Biochemist: The target is a DUF3168 domain-containing protein: MIDFLALAERMEEKGCGKCAKDIFVDTLPSDSSTGTVLRSSISGDKIDYELPGFMKATFRLIVRAANHAVGQEMLQKATDSLYIEQPTVVGNMNVRICRPITSPMVFPLSNGNLREFSVNMRIIYDEISSEEENNSISTTKIKRRKNGK

The starting antibody Fv, numbered sequentially along each chain (H: heavy, L: light), is: VH: DVQLQESGPSLVKPSQTLSLTCSVTGDSVADHLWSWIRKFPGNRLEYMGYVYDEGFPYYNPSLKSRISITRDTSKNQYYLDLNSVTTEDTATYYCANLGFEYWGQGTLVTVSA VL: DIVLTQSPATLSVTPGNSVSLSCRASQSVDTQLHWYQQKSHESPRLLIKAASTLASGIPSRFSGSGSGTDFTLSINSVETEDFGMYFCQQSNKLPLTFGGGTKLEIK

Predicted complex (target, then binder):
Amino acid sequence: MIDFLALAERMEEKGCGKCAKDIFVDTLPSDSSTGTVLRSSISGDKIDYELPGFMKATFRLIVRAANHAVGQEMLQKATDSLYIEQPTVVGNMNVRICRPITSPMVFPLSNGNLREFSVNMRIIYDEISSEEENNSISTTKIKRRKNGK
Amino acid sequence: DVQLQESGPSLVKPSQTLSLTCSVTGDSVADHLWSWIRKFPGNRLEYMGYVYDEGFPYYNPSLKSRISITRDTSKNQYYLDLNSVTTEDTATYYCANLGFEYWGQGTLVTVSA
Amino acid sequence: DIVLTQSPATLSVTPGNSVSLSCRASQSVDTQLHWYQQKSHESPRLLIKAASTLASGIPSRFSGSGSGTDFTLSINSVETEDFGMYFCQQSNKLPLTFGGGTKLEIK
């Protein structure tokens, strides 16, 4: 299962805002809120037969903003923060690939003159067991504060 | 792969309510907004509105308060209700996802006495 | 509402020739202008999103250009499968609106 909280923490580390204030999982606090949302896809995680032992999943990266230029910049920054092409540990995941598979979609909302900017992201990963996590943690990942989220 | 399919009556009498269902597979109606669009005879397309979890639905003002778009996340379906129909509401009705990359096959609804 | 005016209404072309279809908006839609193909008894098919981005699975003979109020869909070397209706649609402001369409037919 995708570790969305760990992805949100990576976005915070890379300057996309603060978790639970600017970066959210699943929903924003209200229909008039701005911010960045990571949202799961109903299609779920699938085992790729070409890469046995790996999950191949899609999730949505969504920015809600009032200003078009600001929203585009926020989405690009969020997309870049999650762009992974080399094996990287993110939370309980060994992420092999994470990148956009669509160009940005923009949709005007009726509430508050807001616009919603979104991309679909592809993620390919395997899950870290407790044993693997202890044995393979990089120094950088150890410095992350995952408790107290 | 996302698939959408419209269902409902093909014939509705004037003054009645037109009710349609869009069944979605490969994506969740809870995850983003979902739209209804209709095509009149003569190839004129009209955007009817959307349903979305995190705000009020949007309805095209041209439909005045006759339209309601709702969803049932447990069935992964969303619905169109259009009240007080007239023969001018005769059209092919489509459901579509956020980016309009995926459309249902369309259902022709005729409003006739 | 933003009115999208497509021209010409009908365009007759011999396969192998290239064509351009015009869409003009009554006010700026920035780059939030999309193009669809619709053949008889089929649903619309997204061709171009955001003025110039080719949608997934669309042949490279299709291209789009423009911003603001003037937009063009180009088809280089029209094939027999390309005949049908073409619509533009803006997503810059609610309600979303569509153009009246251009019918591409065999000459």

Structural biologist: All structures and binding effects here are computed predictions, not experimental measurements.

Biochemist: The first trial changes H:His32 to Asn and L:Ser91 to Arg. What happens?

Structural biologist: H:His32 hydrogen-bonds to target Arg60, while L:Ser91 grazes Val106, Pro108 and Arg115. The pair is predicted to strengthen binding and becomes the parent. H:Asn32 keeps the hydrogen bond, L:Arg91 reaches Phe107, and H:Tyr52 and H:Asp53 engage Arg39, which may outweigh H:Asp27 losing its salt bridge to Arg60.

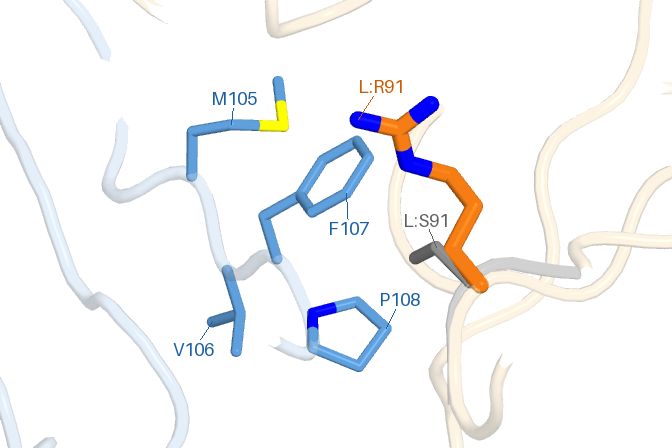
L:Ser91 to Arg near target Met105, Val106, Phe107 and Pro108, with the old side chain gray, the new orange and the target blue. In every panel, a dashed line is a polar contact in that particular model; the text counts only contacts that most of the models share.

Biochemist: What about H:Tyr50 to Trp with H:Leu98 to Lys?

Structural biologist: Both old residues lie against target Phe107; the tyrosine also bonds to Ser110's backbone, and the leucine touches Met105. This scores far below the parent. No reliable binding pose emerges, so crowding by tryptophan or repulsion between lysine and Arg60 are only guesses.

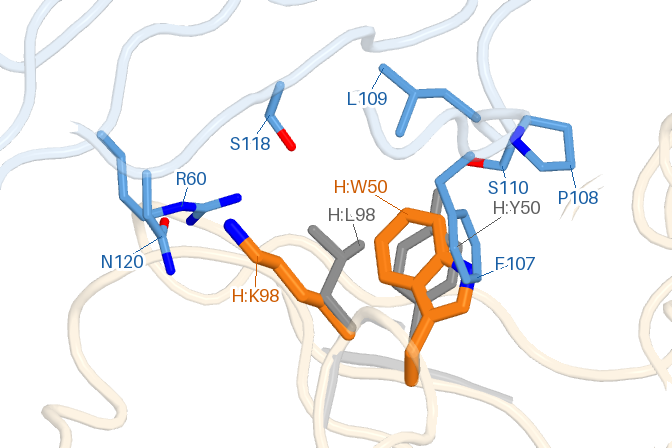
H:Tyr50 to Trp and H:Leu98 to Lys, overlaid on the parent's pose near target Arg60, Phe107 and Ser110.

Biochemist: And H:Asp27 to Asn, H:Tyr52 to Ala and H:Glu54 to Tyr?

Structural biologist: H:Asp27 brushes target Ser41, H:Tyr52 bonds to Arg39 and Glu116, and H:Glu54 pairs with Arg39 and Arg64. The set is computed to be unfavorable. H:Asn27 stays peripheral and H:Ala52 has no stable contact. H:Tyr54 bonds to Glu116, but probably cannot make up for the lost salt bridges.

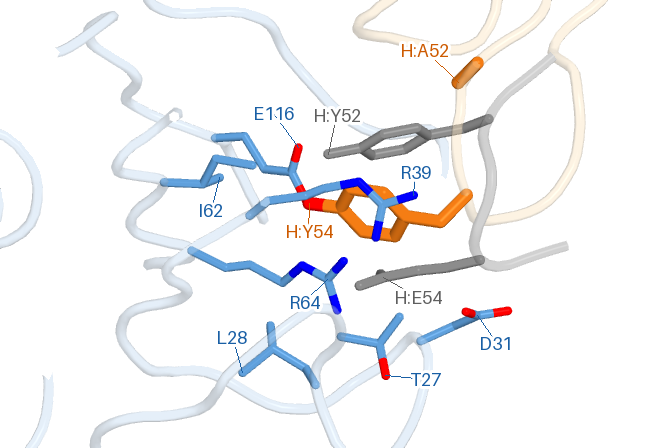
H:Glu54 to Tyr and H:Tyr52 to Ala near target Arg39, Arg64 and Glu116.

Biochemist: How do H:Phe56 to His, H:Leu98 to Glu and L:Asn92 to Tyr fare?

Structural biologist: The old residues meet target Asp31, the Met105–Phe107 patch and Arg115, respectively. The variant scores above the parent and replaces it. H:His56 hydrogen-bonds to target Asp31, and L:Tyr92 rests against Arg115. H:Glu98 retains the packing and adds a salt bridge to Arg60, plausibly worth its proximity to the acidic Glu116.

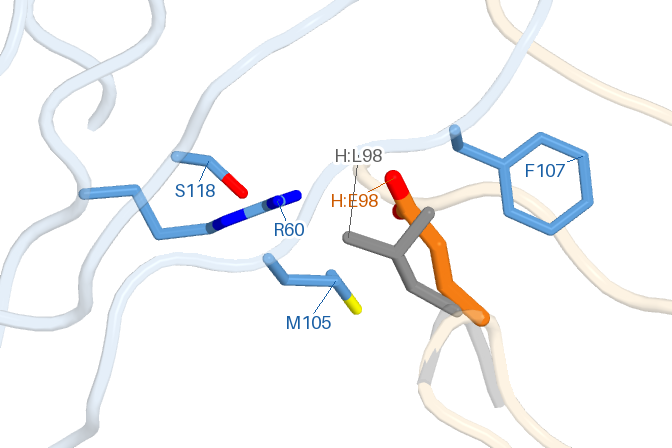
H:Leu98 to Glu near target Arg60, Met105 and Phe107.

Biochemist: Take H:Leu33 to Arg, L:Lys49 to Thr and L:Tyr92 to Glu.

Structural biologist: H:Leu33 touches target Phe107, L:Lys49 bonds to Ser103, and L:Tyr92 leans on Arg115. The edits are predicted to strengthen binding greatly and are carried forward. H:Arg33 stays against Phe107 while pairing with Glu116; L:Glu92 pairs with Arg115 and hydrogen-bonds to His68. L:Thr49 loses contact. Charge matching is the likely benefit, though no edit is isolated.

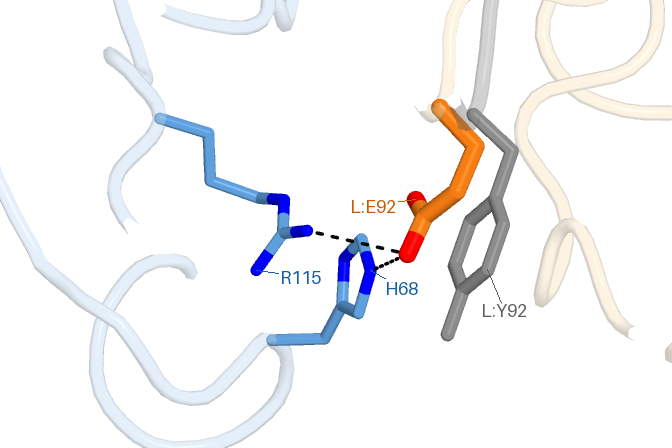
L:Tyr92 to Glu near target His68 and Arg115.

Biochemist: What comes of H:Ala30 to Gly, H:Tyr50 to Thr and H:Tyr52 to Phe?

Structural biologist: H:Ala30 skims target Ile42, H:Tyr50 touches Phe107, and H:Tyr52 bonds to Arg39. The result scores below the parent. H:Gly30 remains marginal and both other replacements contact Phe107, but phenylalanine lacks the hydroxyl for Arg39. H:Asn32 also loses its bond to Arg60, so weaker polar anchoring may be responsible.

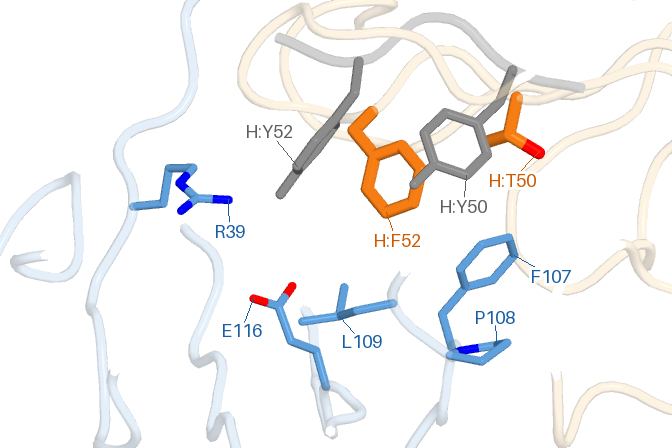
H:Tyr52 to Phe and H:Tyr50 to Thr near target Arg39, Phe107 and Glu116.

Biochemist: Suppose we change H:Tyr50 to Ile and H:Asp53 to Lys.

Structural biologist: The tyrosine sits against target Phe107, and the aspartate forms a salt bridge with Arg39. The pair is predicted to weaken binding. H:Ile50 still reaches Phe107. H:Lys53 finds Ser40's backbone but puts a positive charge beside Arg39, probably turning attraction into repulsion.

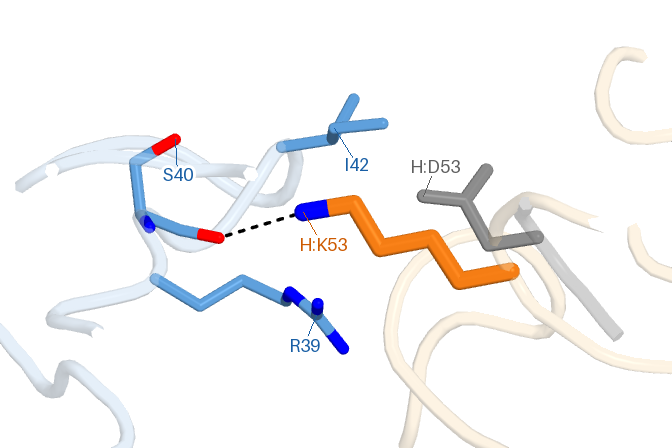
H:Asp53 to Lys near target Arg39, Ser40 and Ile42.

Biochemist: And H:Tyr50 to Leu with H:Tyr58 to Arg?

Structural biologist: These rings rest on target Phe107 and Ser110, respectively. The combination is computed to be strongly unfavorable. H:Leu50 keeps its contact, but H:Arg58 hardly reaches Ser110, and L:Leu94 slips off Leu109. The rings may help seat this stretch of the target.

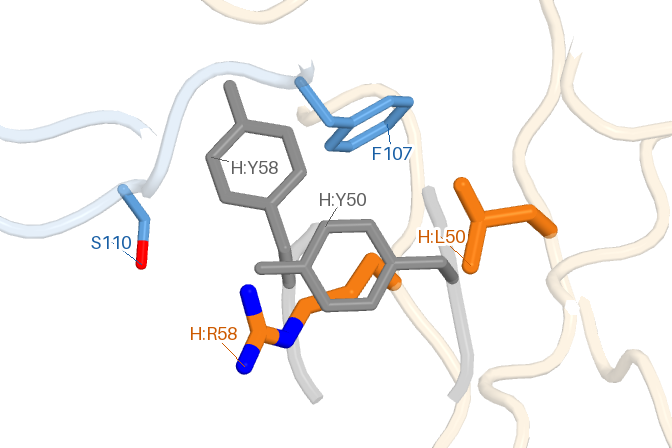
H:Tyr50 to Leu and H:Tyr58 to Arg near target Phe107 and Ser110.

Biochemist: What about H:Asp31 to Met, H:Tyr52 to Gln and L:Glu92 to Asn?

Structural biologist: H:Asp31 bonds to target Ile42's backbone, H:Tyr52 to Arg39, and L:Glu92 to His68 and Arg115. This scores below the parent. H:Met31 spreads across Ser41, Thr58, Phe59 and Arg60, H:Gln52 finds no lasting partner, and L:Asn92 hydrogen-bonds to Arg115 without the charge pairing. Added packing apparently cannot repay the polar losses.

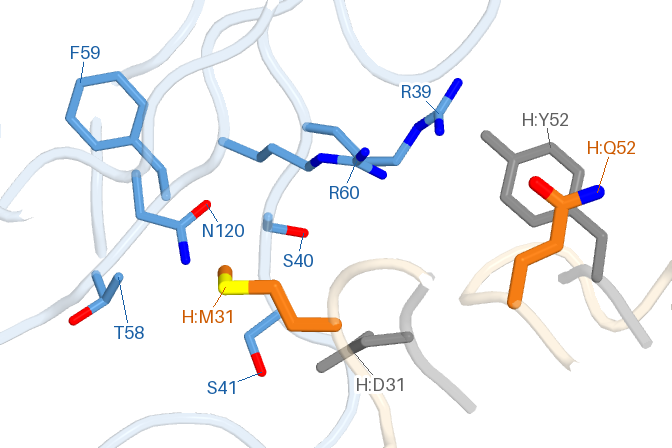
H:Asp31 to Met and H:Tyr52 to Gln near target Arg39, Ser41 and Arg60.

Biochemist: How about H:Arg33 to Tyr and L:Asp30 to Ser?

Structural biologist: H:Arg33 contacts target Phe107 and Glu116, while L:Asp30 touches His68. Predicted binding weakens sharply. L:Ser30 still touches His68. H:Tyr33 lies against Phe107 and Leu109 and hydrogen-bonds to Glu116, suggesting that a neutral bond is a poor substitute for the salt bridge, although the serine may contribute.

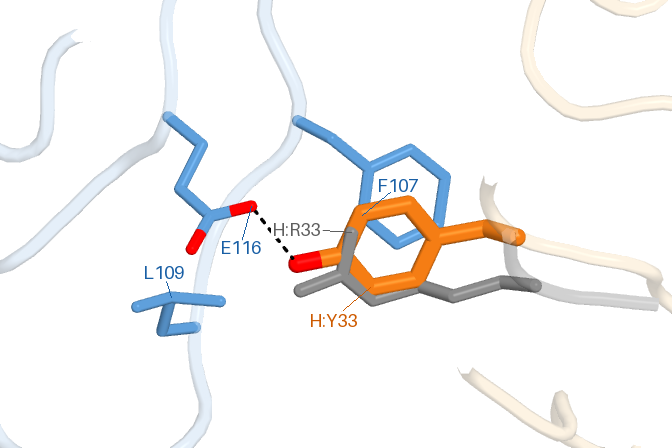
H:Arg33 to Tyr near target Phe107, Leu109 and Glu116.

Biochemist: Consider H:Glu98 to Tyr with L:Leu94 to Met.

Structural biologist: H:Glu98 pairs with target Arg60 and touches Met105 and Phe107; L:Leu94 covers Pro108, Leu109 and Ser110. The edits are computed to be unfavorable. H:Tyr98 keeps the packing but trades the salt bridge for a hydrogen bond to Ser118, and L:Met94 shifts from Leu109 toward Phe107. Either could account for the drop.

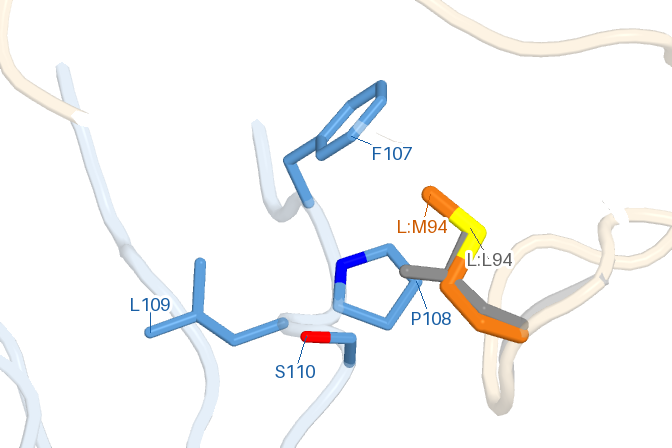
L:Leu94 to Met near target Phe107, Pro108, Leu109 and Ser110.

Biochemist: And H:Tyr50 to Phe, H:Tyr52 to Asn and L:Arg91 to Tyr?

Structural biologist: The tyrosines meet target Phe107 and Arg39, respectively, while L:Arg91 now only grazes Pro108. The variant scores below the parent. H:Phe50 stays on Phe107 and L:Tyr91 reaches Val106, but H:Asn52 makes no stable contact. H:Asn32 and H:Glu98 also lose their bonds to Arg60, a plausible cause.

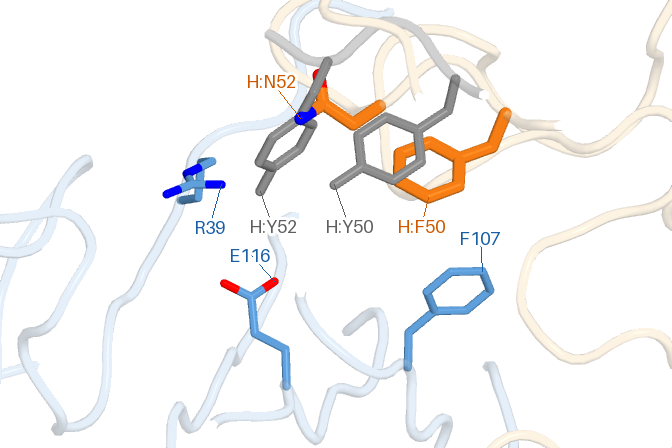
H:Tyr50 to Phe and H:Tyr52 to Asn near target Arg39, Phe107 and Glu116.

Biochemist: What follows from H:Asn32 to Phe, H:Arg33 to Leu and L:Arg91 to Ser?

Structural biologist: H:Asn32 bonds to target Arg60, H:Arg33 meets Phe107 and Glu116, and L:Arg91 brushes Pro108. Together the edits are predicted to weaken binding substantially. H:Phe32 presses on Arg39, Arg60 and Ile62 without the hydrogen bond, and L:Ser91 makes only glancing contact. H:Leu33 keeps Phe107 but cannot pair with Glu116, again suggesting that charge matters there.

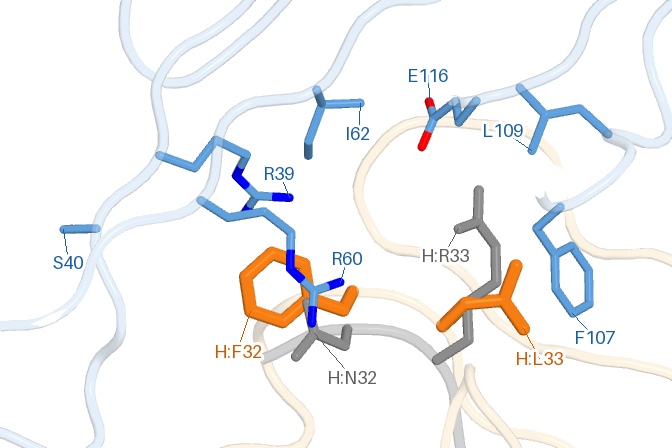
H:Asn32 to Phe and H:Arg33 to Leu near target Arg60, Phe107 and Glu116.

Biochemist: And H:Tyr52 to Phe, H:Glu54 to Asp and L:Leu94 to Gly?

Structural biologist: The first two bond to target Arg39, with H:Glu54 also near target Asp31; L:Leu94 covers Pro108 through Ser110. This scores far below the parent. H:Phe52 only skims Arg39, the shorter H:Asp54 loses contact, and L:Gly94 has no side chain to pack. Loosening both regions probably explains it.

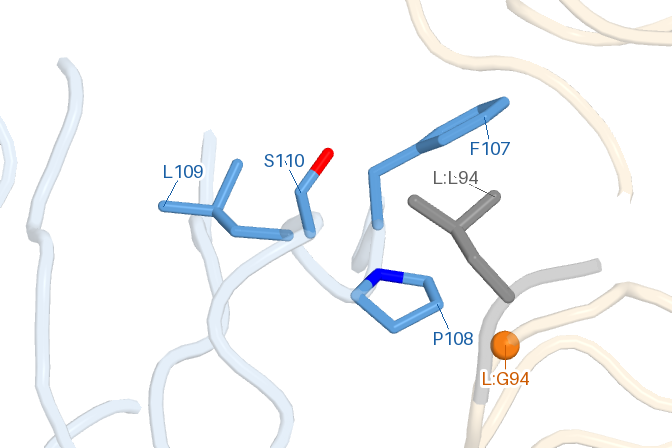
L:Leu94 to Gly near target Phe107, Pro108, Leu109 and Ser110.

Biochemist: Which design is best overall?

Structural biologist: The parent from the fifth trial, which scores far above the start and has a confidently predicted interface. It carries H:Asn32, H:Arg33, H:His56, H:Glu98, L:Thr49, L:Arg91 and L:Glu92: VH: DVQLQESGPSLVKPSQTLSLTCSVTGDSVADNRWSWIRKFPGNRLEYMGYVYDEGHPYYNPSLKSRISITRDTSKNQYYLDLNSVTTEDTATYYCANEGFEYWGQGTLVTVSA VL: DIVLTQSPATLSVTPGNSVSLSCRASQSVDTQLHWYQQKSHESPRLLITAASTLASGIPSRFSGSGSGTDFTLSINSVETEDFGMYFCQQREKLPLTFGGGTKLEIK

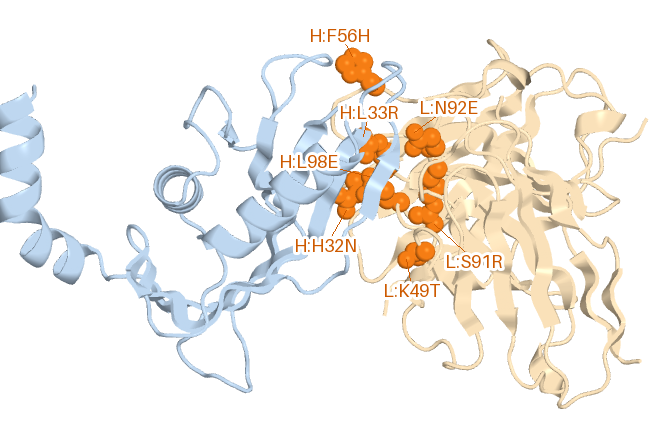
The final complex, target pale blue and binder pale orange, with side chains that differ from the start as orange spheres.

Biochemist: So what does this target want from a binder?

Structural biologist: The predictions favor a packed center surrounded by matched charges. The target stretch from Met105 to Ser110 takes aromatic rings at H:Tyr50 and H:Tyr58 and hydrophobic side chains at L:Leu94 and L:Leu96. Around it, Glu116 favors positive H:Arg33, Arg60 favors acidic H:Glu98 and polar H:Asn32, and Arg115 and His68 favor acidic L:Glu92. Arg39 takes H:Asp53, the longer acid H:Glu54 and the hydroxyl of H:Tyr52.

The predictions argue against placing lysine near those arginines, trading salt bridges for neutral contacts, or stripping the side chain from L:Leu94. Every variant replacing H:Tyr50 or H:Tyr52 also scores below its parent, though the contacts do not fully explain the preference at H:Tyr50. Since edits always come in groups, each single-position preference remains an inference.